The target is a bacterial ACT domain-containing protein. Its binding site consists of beta strands, the loops around them and part of a helix.

Target sequence: MNGETDLATLLKNMQPSCDRRMFVFCSIDETRYKQLKIVPMGIFRETEGITIIASQEDADLEALPYSDIWALITLTVHSSLTAIGFLAAVTQKLAAAGISVNAISAYYHDHLFIPWNDRDRALNLLMDLRNGISPSFPLW

The starting design, a 63-residue minibinder: MILIGVITQNKKGEFAVDYVEPINVYDLAEIDKAMDKNYKEYTKKYAKEGITVRGVLALQVPN

Predicted starting complex, target first:
């Protein structure tokens, strides 16, 4: 594979989309989980416990504790395309700028949880990556 | 849609997520049923290969 040619095409075609909602990660036990009246954005059931991802609004309605607030950026490409190395290039670009990323490579699309306060900067860097622009002037 | 994934750990201790056919049901009881079904099914399937199912996840994703 020539990763640069295929990668450049996929980067040019990606469509980053930032959800308007603020998201939070909550650690809860089984008793609390059974009482939920919302459908969480994400549910991770592990032998050690349950983690949910919910909008901040839903978490507040459920009186669930959280600390950090996250933005969700979905990387939309043409529906028939997935890229070997695509998510790696994206996460490396953001990491080089000091932006934390929790990335989920899902069945059809890649999803990034970015600290809420970094969302605009992250979108700008993704647009730079899409356009092949070096981040030598990260001016705000 | 709702993406269902099984969290696995191989003999080397490495974690992975094995995604299954997504569902288009936005009811928590039905999502739990799908999570439980796949957890049990893949625990049985992977036991023969020495792969441990450590968990299951569900995610709301755009279509």
């Amino acid at each position: 594979m020539n990763g640069e040619t295929d990668l450049a095409t996929l980067l040019k075609n990606m469509q980053p989309s930032c959800d308007r909602r603020m998201f939070v990660f909550c650690s809860i036990d089984e008793t609390r989980y059974k009482q939920l009246k919302i459908v969480p954005m994400g549910i991770f059931r592990e032998t050690e416990g349950i983690t949910i991802i919910a909008s901040q609004e839903d978490a507040d309605l459920e009186a669930l504790p959280y600390s950090d607030i996250w933005a969700l950026i979905t990387l939309t490409v043409h529906s028939s395309l997935t890229a070997i190395g695509f998510l790696a290039a994206v996460t490396q670009k953001l990491a080089a700028a000091g932006i934390s990323v929790n990335a989920i490579s899902a069945y059809y699309h890649d999803h990034l949880f970015i600290p809420w306060n970094d969302r605009d900067r992250a979108l700008n860097l993704l647009m730079d990556l899409r356009n092949g622009i070096s981040p030598s002037f990260p001016l705000w | 849609m709702i993406l269902i994934g099984v969290i696995t750990q191989n003999k080397k201790g490495e974690f992975a997520v094995d995604y299954v056919e997504p569902i288009n049901v936005y009811d928590l009881a039905e999502i739990d049923k799908a999570m439980d079904k796949n957890y049990k099914e893949y625990t049985k399937k992977y036991a023969k290969e020495g792969i441990t199912v450590r968990g299951v996840l569900a995610l709301q994703v755009p279509n």

The binder's third strand pairs with the target strand running from Met41 to Glu46, while its helix lies against target Tyr33. All structures and binding effects here are computed, not measured. Each mutant is made from, and compared with, the best design so far, called the working design. Residues belong to the binder unless marked as the target's.

## Mutant 1: position 57

Swapping Leu57 to Ala ranks better. Both side chains reach target Phe44 from the third strand, but new contacts now join Ile7, Tyr19 and Ala58 to target Glu46, Ile104 and Ile43, respectively, while Met35 leaves target Arg45. The smaller side chain may let the chains settle closer. Ala57 enters the working design.

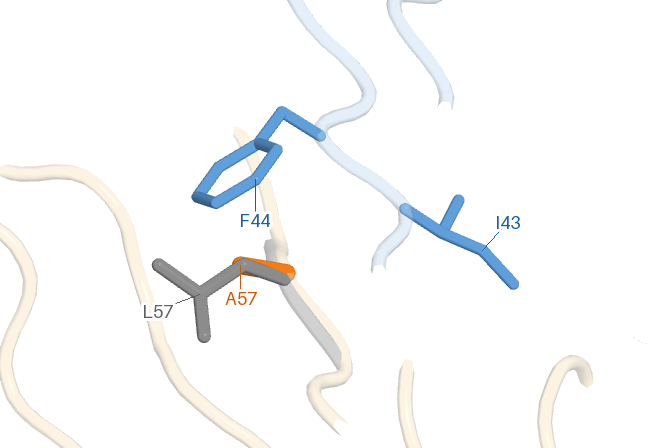
Leu57 to Ala, with the old side chain gray, the new one orange, and target Ile43 and Phe44 blue. Each close-up shows one of several predicted models, with close polar atoms joined by dashes; the text counts only contacts that most of the models share.

## Mutant 2: position 19

Tyr19 to Trp, in the second strand, scores below the working design. The larger ring trades target Ile104 for target Ala106 and Tyr107. Met35 regains target Arg45, but Leu3 and Ile7 lose contacts, suggesting that the first strand is displaced. Tyr19 stays.

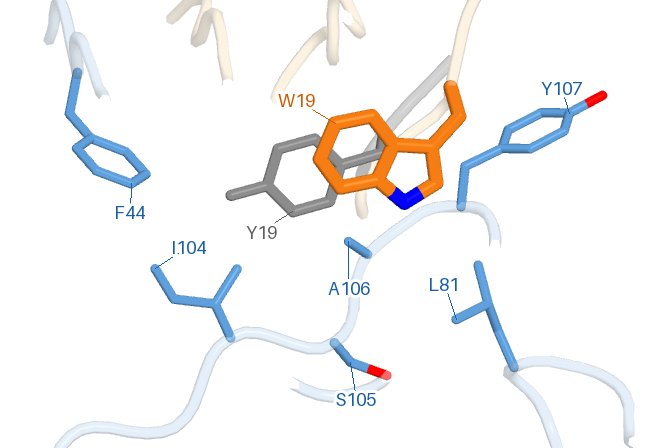
Tyr19 to Trp near target Ile104, Ala106 and Tyr107.

## Mutant 3: positions 35 and 57

Met35 to Ser with Ala57 to Gly comes out far behind in the prediction. No reliable bound arrangement emerges. Met35, in the helix, rests on target Ile43 and Ala57 on target Phe44, so trimming both probably strips away too much hydrophobic contact.

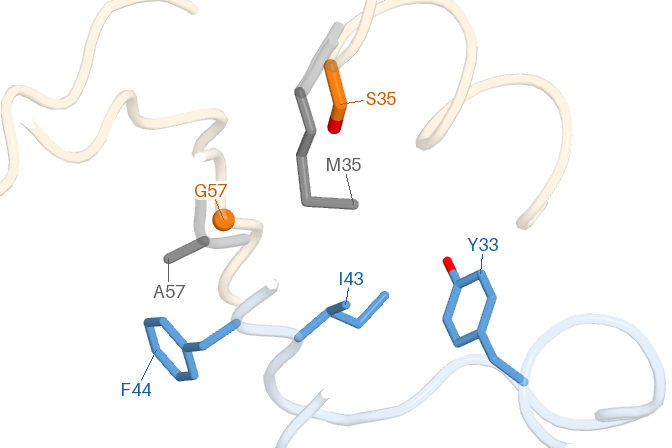
Met35 to Ser and Ala57 to Gly with target Tyr33, Ile43 and Phe44.

## Mutant 4: positions 30 and 61

Glu30 to Lys and Val61 to Thr leave the ranking about the same, and neither is kept. Position 30, in the helix, has no lasting target contact. Thr61 gives up valine's contact with target His111 and Pro22 leaves target Tyr107, perhaps offset by Tyr19 reaching target Ala106.

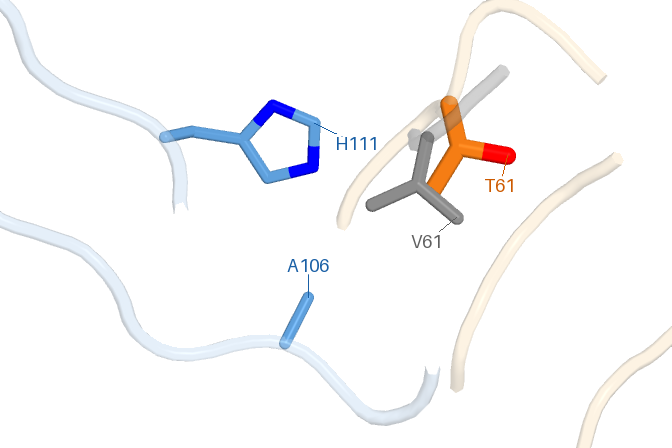
Val61 to Thr beside target Ala106 and His111.

## Mutant 5: position 17

Val17 to Leu scores about level with the working design and is dropped. Either second-strand side chain only grazes target Phe44. Tyr19 shifts from target Ile104 to target Ser105, and Ile7 and Pro22 lose some contact, at no evident cost.

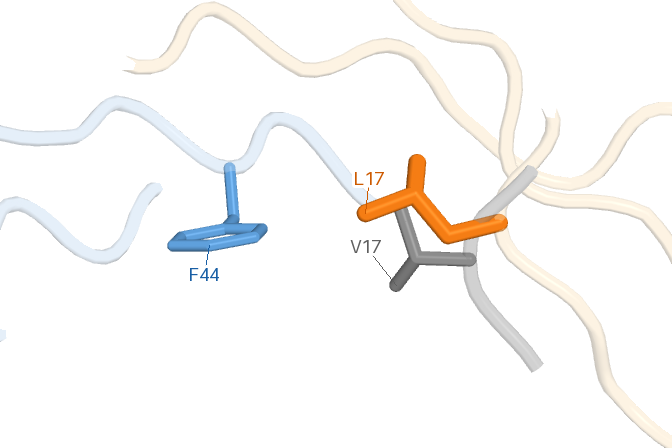
Val17 to Leu beside target Phe44.

## Mutant 6: positions 19, 30, 41 and 63

Tyr19 to Trp, Glu30 to Lys, Glu41 to Lys and Asn63 to Lys together rank better. Where tyrosine touched target Ile104, Trp19 lies against target Ala106 and hydrogen-bonds to the backbone of target Ser105. None of the lysines, in the helix and at the chain's end, holds a target contact.

Trp19 alone ranked worse and lacked this hydrogen bond, so context matters. The added positive charge may favor a different seating, though the contacts do not show how. All four swaps carry forward.

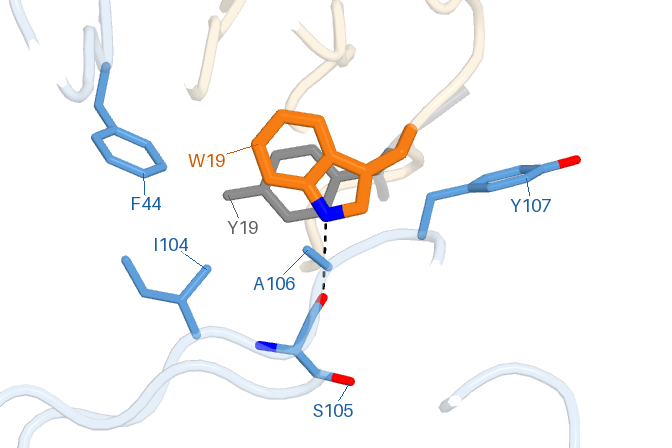
Tyr19 to Trp near target Ile104, Ser105 and Ala106.

## Mutant 7: positions 37 and 61

Lys37 to Arg with Val61 to Thr roughly ties with the working design, which stays as it is. Helix position 37 has no steady partner, and threonine again loses valine's contact with target His111, which appears dispensable here.

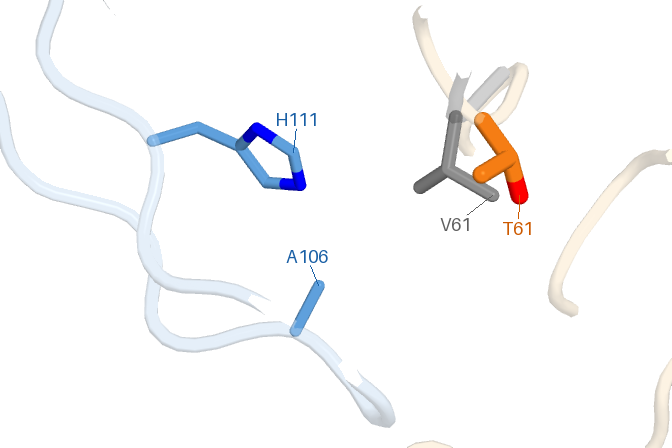
Val61 to Thr with target Ala106 and His111.

## Mutant 8: positions 19, 28, 54 and 60

Combining Trp19 to Asn, Leu28 to Met, Arg54 to Glu and Gln60 to Phe ranks far worse. The binder cannot be placed with confidence. Arg54 is peripheral in the working design, but Trp19 bonds to target Ser105, Leu28 nestles against target Tyr33 and Leu36, and Gln60 hydrogen-bonds to the backbone of target Val39 and Pro40. Disturbing any of these could be responsible.

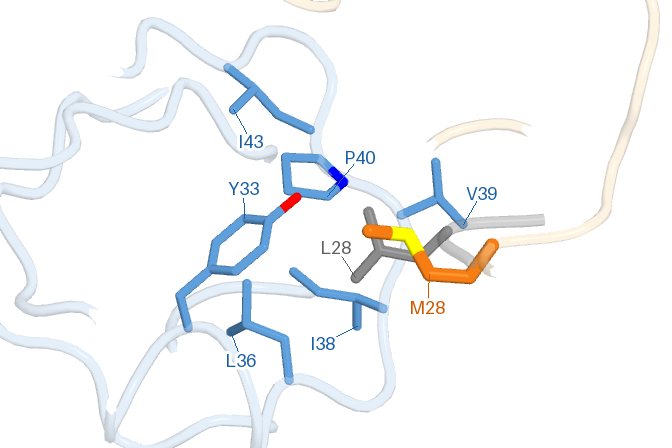
Leu28 to Met, laid onto the working design's pose, near target Tyr33 and Leu36.

## Mutant 9: positions 57, 58, 60 and 62

Ala57 to Tyr, Ala58 to Leu, Gln60 to Phe and Pro62 to Phe together score far below the working design. The pose becomes uncertain. The original residues meet target Phe44, Ile43, Met41 and His111, respectively, and so much added bulk plausibly keeps the strands from pairing.

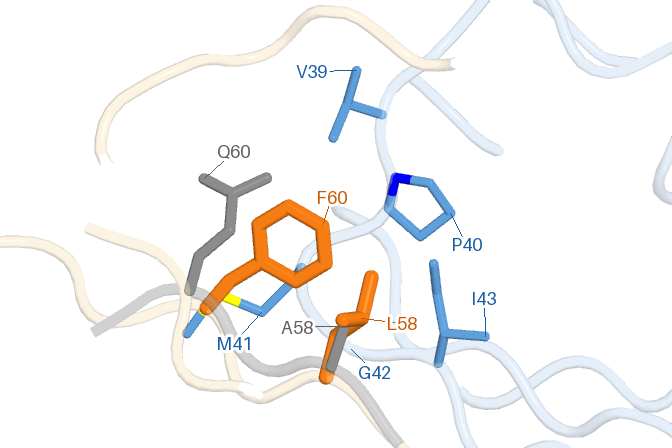
Gln60 to Phe and Ala58 to Leu, laid onto the working design's pose, along target Val39 through Ile43.

## Mutant 10: positions 26 and 59

With Tyr26 to Phe and Leu59 to Met, the ranking hardly moves. Either ring at loop position 26 just brushes target Val39. Met59 fits against target Met41, Ile104 and Phe113, where leucine made only light contact, but this brings no predicted gain. Neither swap is kept.

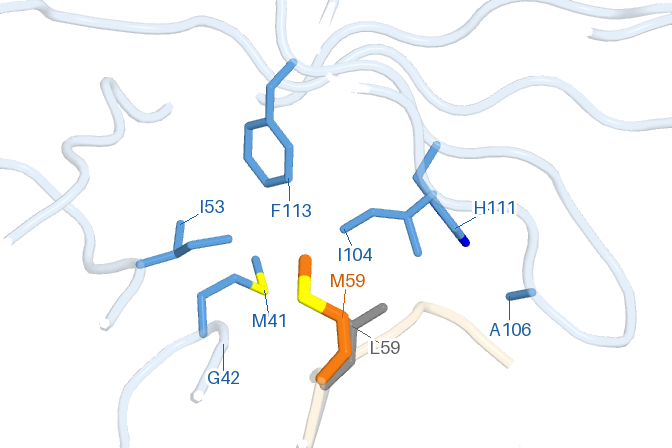
Leu59 to Met among target Met41, Ile104 and Phe113.

## Mutant 11: position 37

Lys37 to Arg alone ranks about the same and is set aside. It preserves the positive charge at a position that does not engage the target.

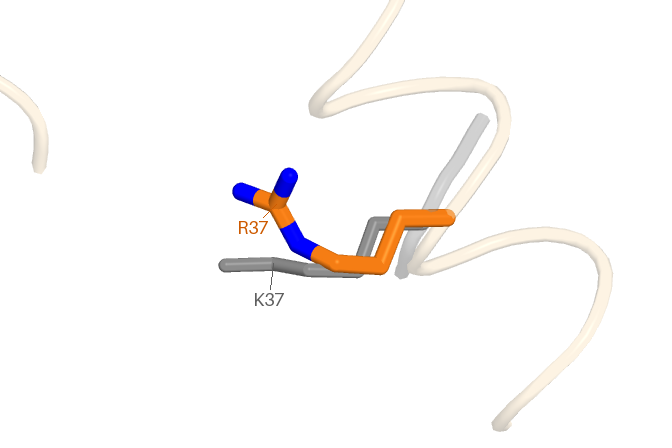
Lys37 to Arg, with no target residue close enough to draw.

## Mutant 12: positions 28 and 58

Leu28 to Gly plus Ala58 to Ser falls far behind in the prediction. No dependable complex results. Glycine removes the side chain that meets target Tyr33 and Leu36 and may loosen the helix, while serine brings a polar hydroxyl toward hydrophobic target Ile43. Their effects cannot be separated.

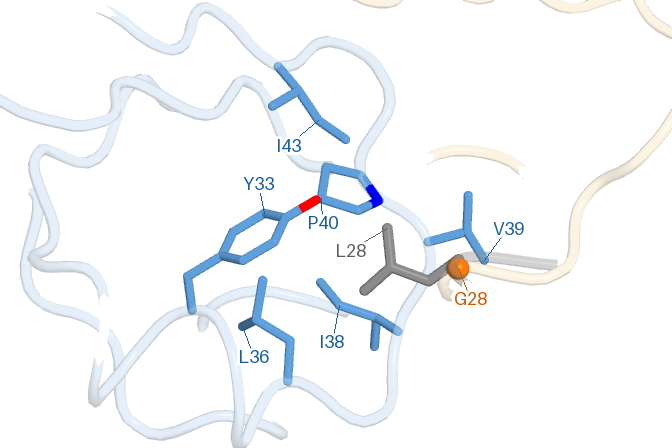
Leu28 to Gly, laid onto the working design's pose, near target Tyr33 and Leu36.

## Mutant 13: positions 59 and 60

The pair Leu59 to Val and Gln60 to Trp ranks far worse. Val59 touches target Phe44 and Ile104, and Trp60 keeps the backbone pairing with target Met41. However, glutamine's hydrogen bonds to target Val39 and Pro40 vanish, and Leu28 leaves target Tyr33. These losses probably outweigh the new packing.

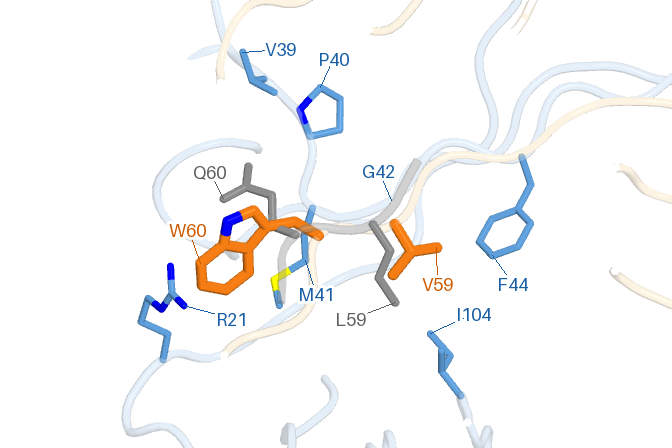
Gln60 to Trp and Leu59 to Val near target Val39, Pro40, Met41, Phe44 and Ile104.

## Mutant 14: positions 27, 31, 35 and 54

A mutant carrying Asp27 to Ile, Ile31 to Met, Met35 to Ala and Arg54 to Gln scores far below the working design. Its placement is unreliable. Of the original residues, only Met35 makes firm contact, with target Ile43. Shortening it is a suspect, as in mutant 3, but neither mutant isolates that change.

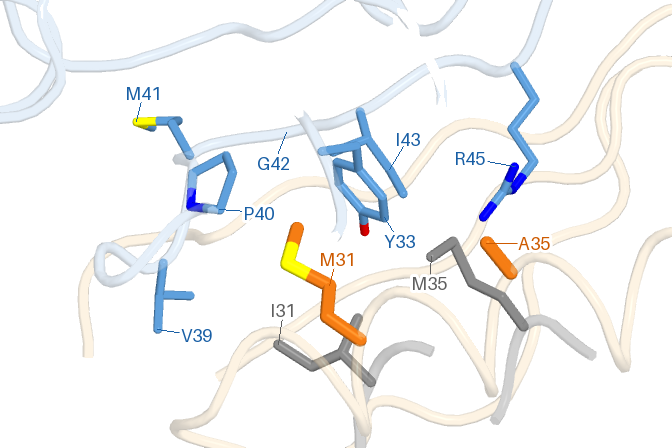
Ile31 to Met and Met35 to Ala near target Val39, Ile43 and Arg45.

## Mutant 15: positions 26, 31, 54 and 56

Tyr26 to Trp, Ile31 to Val, Arg54 to Lys and Val56 to Pro come out behind in the prediction. The first three positions still only skim the target, and Pro56 retains valine's packing and backbone hydrogen bond with target Arg45. Ile7, Val17 and Trp19 gain contact with target Phe44, while Ile7 loses target Glu46. Proline may strain the third strand, but the contacts give no clear cause.

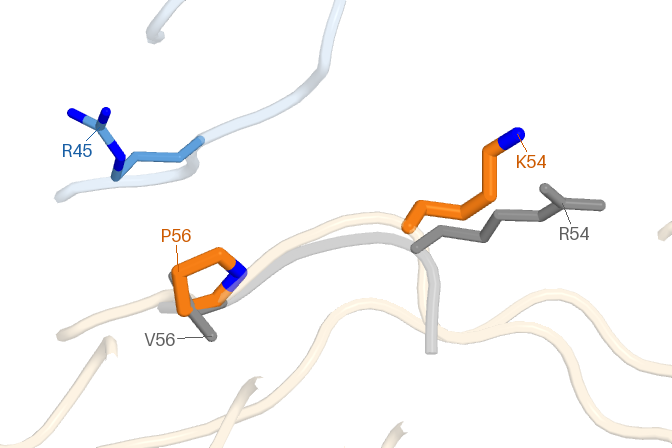
Val56 to Pro and Arg54 to Lys beside target Arg45.

## Mutant 16: positions 22 and 61

Pro22 to Ala with Val61 to Thr scores above the working design. Threonine's hydroxyl can hydrogen-bond where valine only packs, and Thr61 now bonds to target His111, as it did not in mutants 4 and 7. Position 22 has no steady target contact before or after, so removing proline may help indirectly by relaxing the second strand. Ala22 is untested alone, and both swaps carry forward.

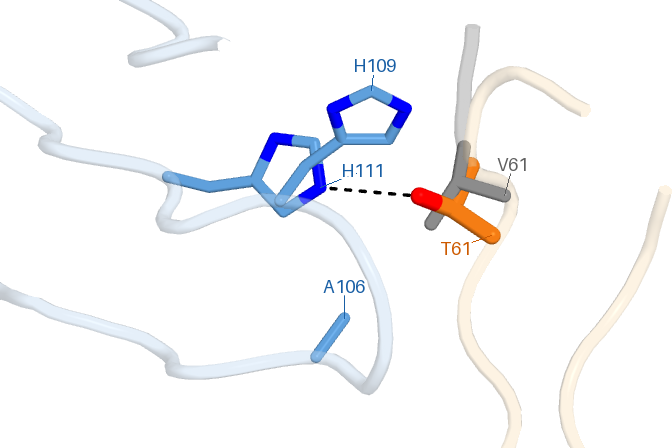
Val61 to Thr near target Ala106, His109 and His111.

## Mutant 17: position 37

On the updated working design, Lys37 to Arg again scores about level and is not adopted. Neither side chain holds on to the target.

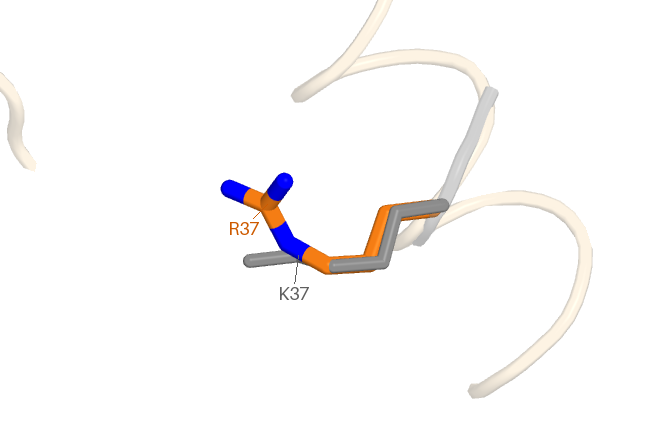
Lys37 to Arg, with no target residue in drawing range.

## Mutant 18: position 60

Gln60 to Ile ranks far worse. Isoleucine lies against target Val39 and Met41 and keeps the strand pairing, but it has no side-chain amide to bond with the backbone of target Val39 and Pro40. Thr61 also loses its bond to target His111, and a new salt bridge from Asp32 to target Arg45 does not compensate. This single swap suggests that packing cannot replace glutamine's polar contacts.

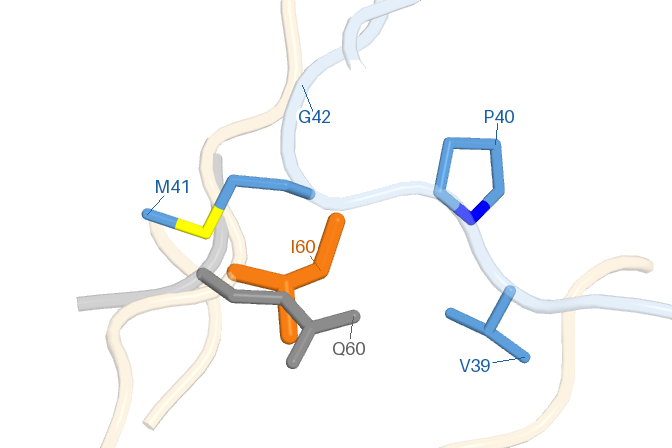
Gln60 to Ile beside target Val39, Pro40 and Met41.

## What the target favors

The best design is mutant 16, which ranks far better than the start. It carries Tyr19 to Trp, Pro22 to Ala, Glu30 to Lys, Glu41 to Lys, Leu57 to Ala, Val61 to Thr and Asn63 to Lys.

Final sequence: MILIGVITQNKKGEFAVDWVEAINVYDLAKIDKAMDKNYKKYTKKYAKEGITVRGVAALQTPK

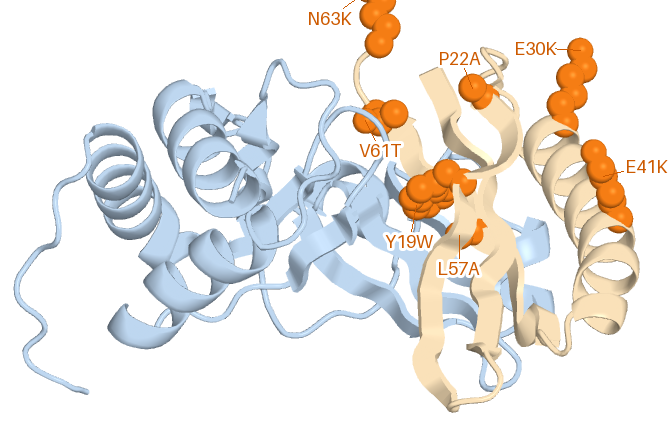
The final complex, with the target pale blue, the binder pale orange and side chains that differ from the start as orange spheres.

The predictions favor a binder strand whose Val56, Ala58 and Gln60 pair with the backbone of target Arg45, Ile43 and Met41. The clearest side-chain preferences are a small alanine at 57, facing target Phe44, and a hydrogen-bonding glutamine at 60. Position 59 accepts hydrophobic leucine or methionine. In the helix, the favored designs keep hydrophobic Leu28 and Met35 against target Tyr33, Leu36 and Ile43, with Asp32 bonding to target Tyr33.

Trp19 and Thr61 are favored only alongside their companion swaps, in designs where they hydrogen-bond to target Ser105 and His111. The predictions argue against hydrophobic replacements for Gln60. On the less certain evidence of combined swaps, they also discourage bulk at 57 and 58, proline at 56, and cutting back Leu28 or Met35.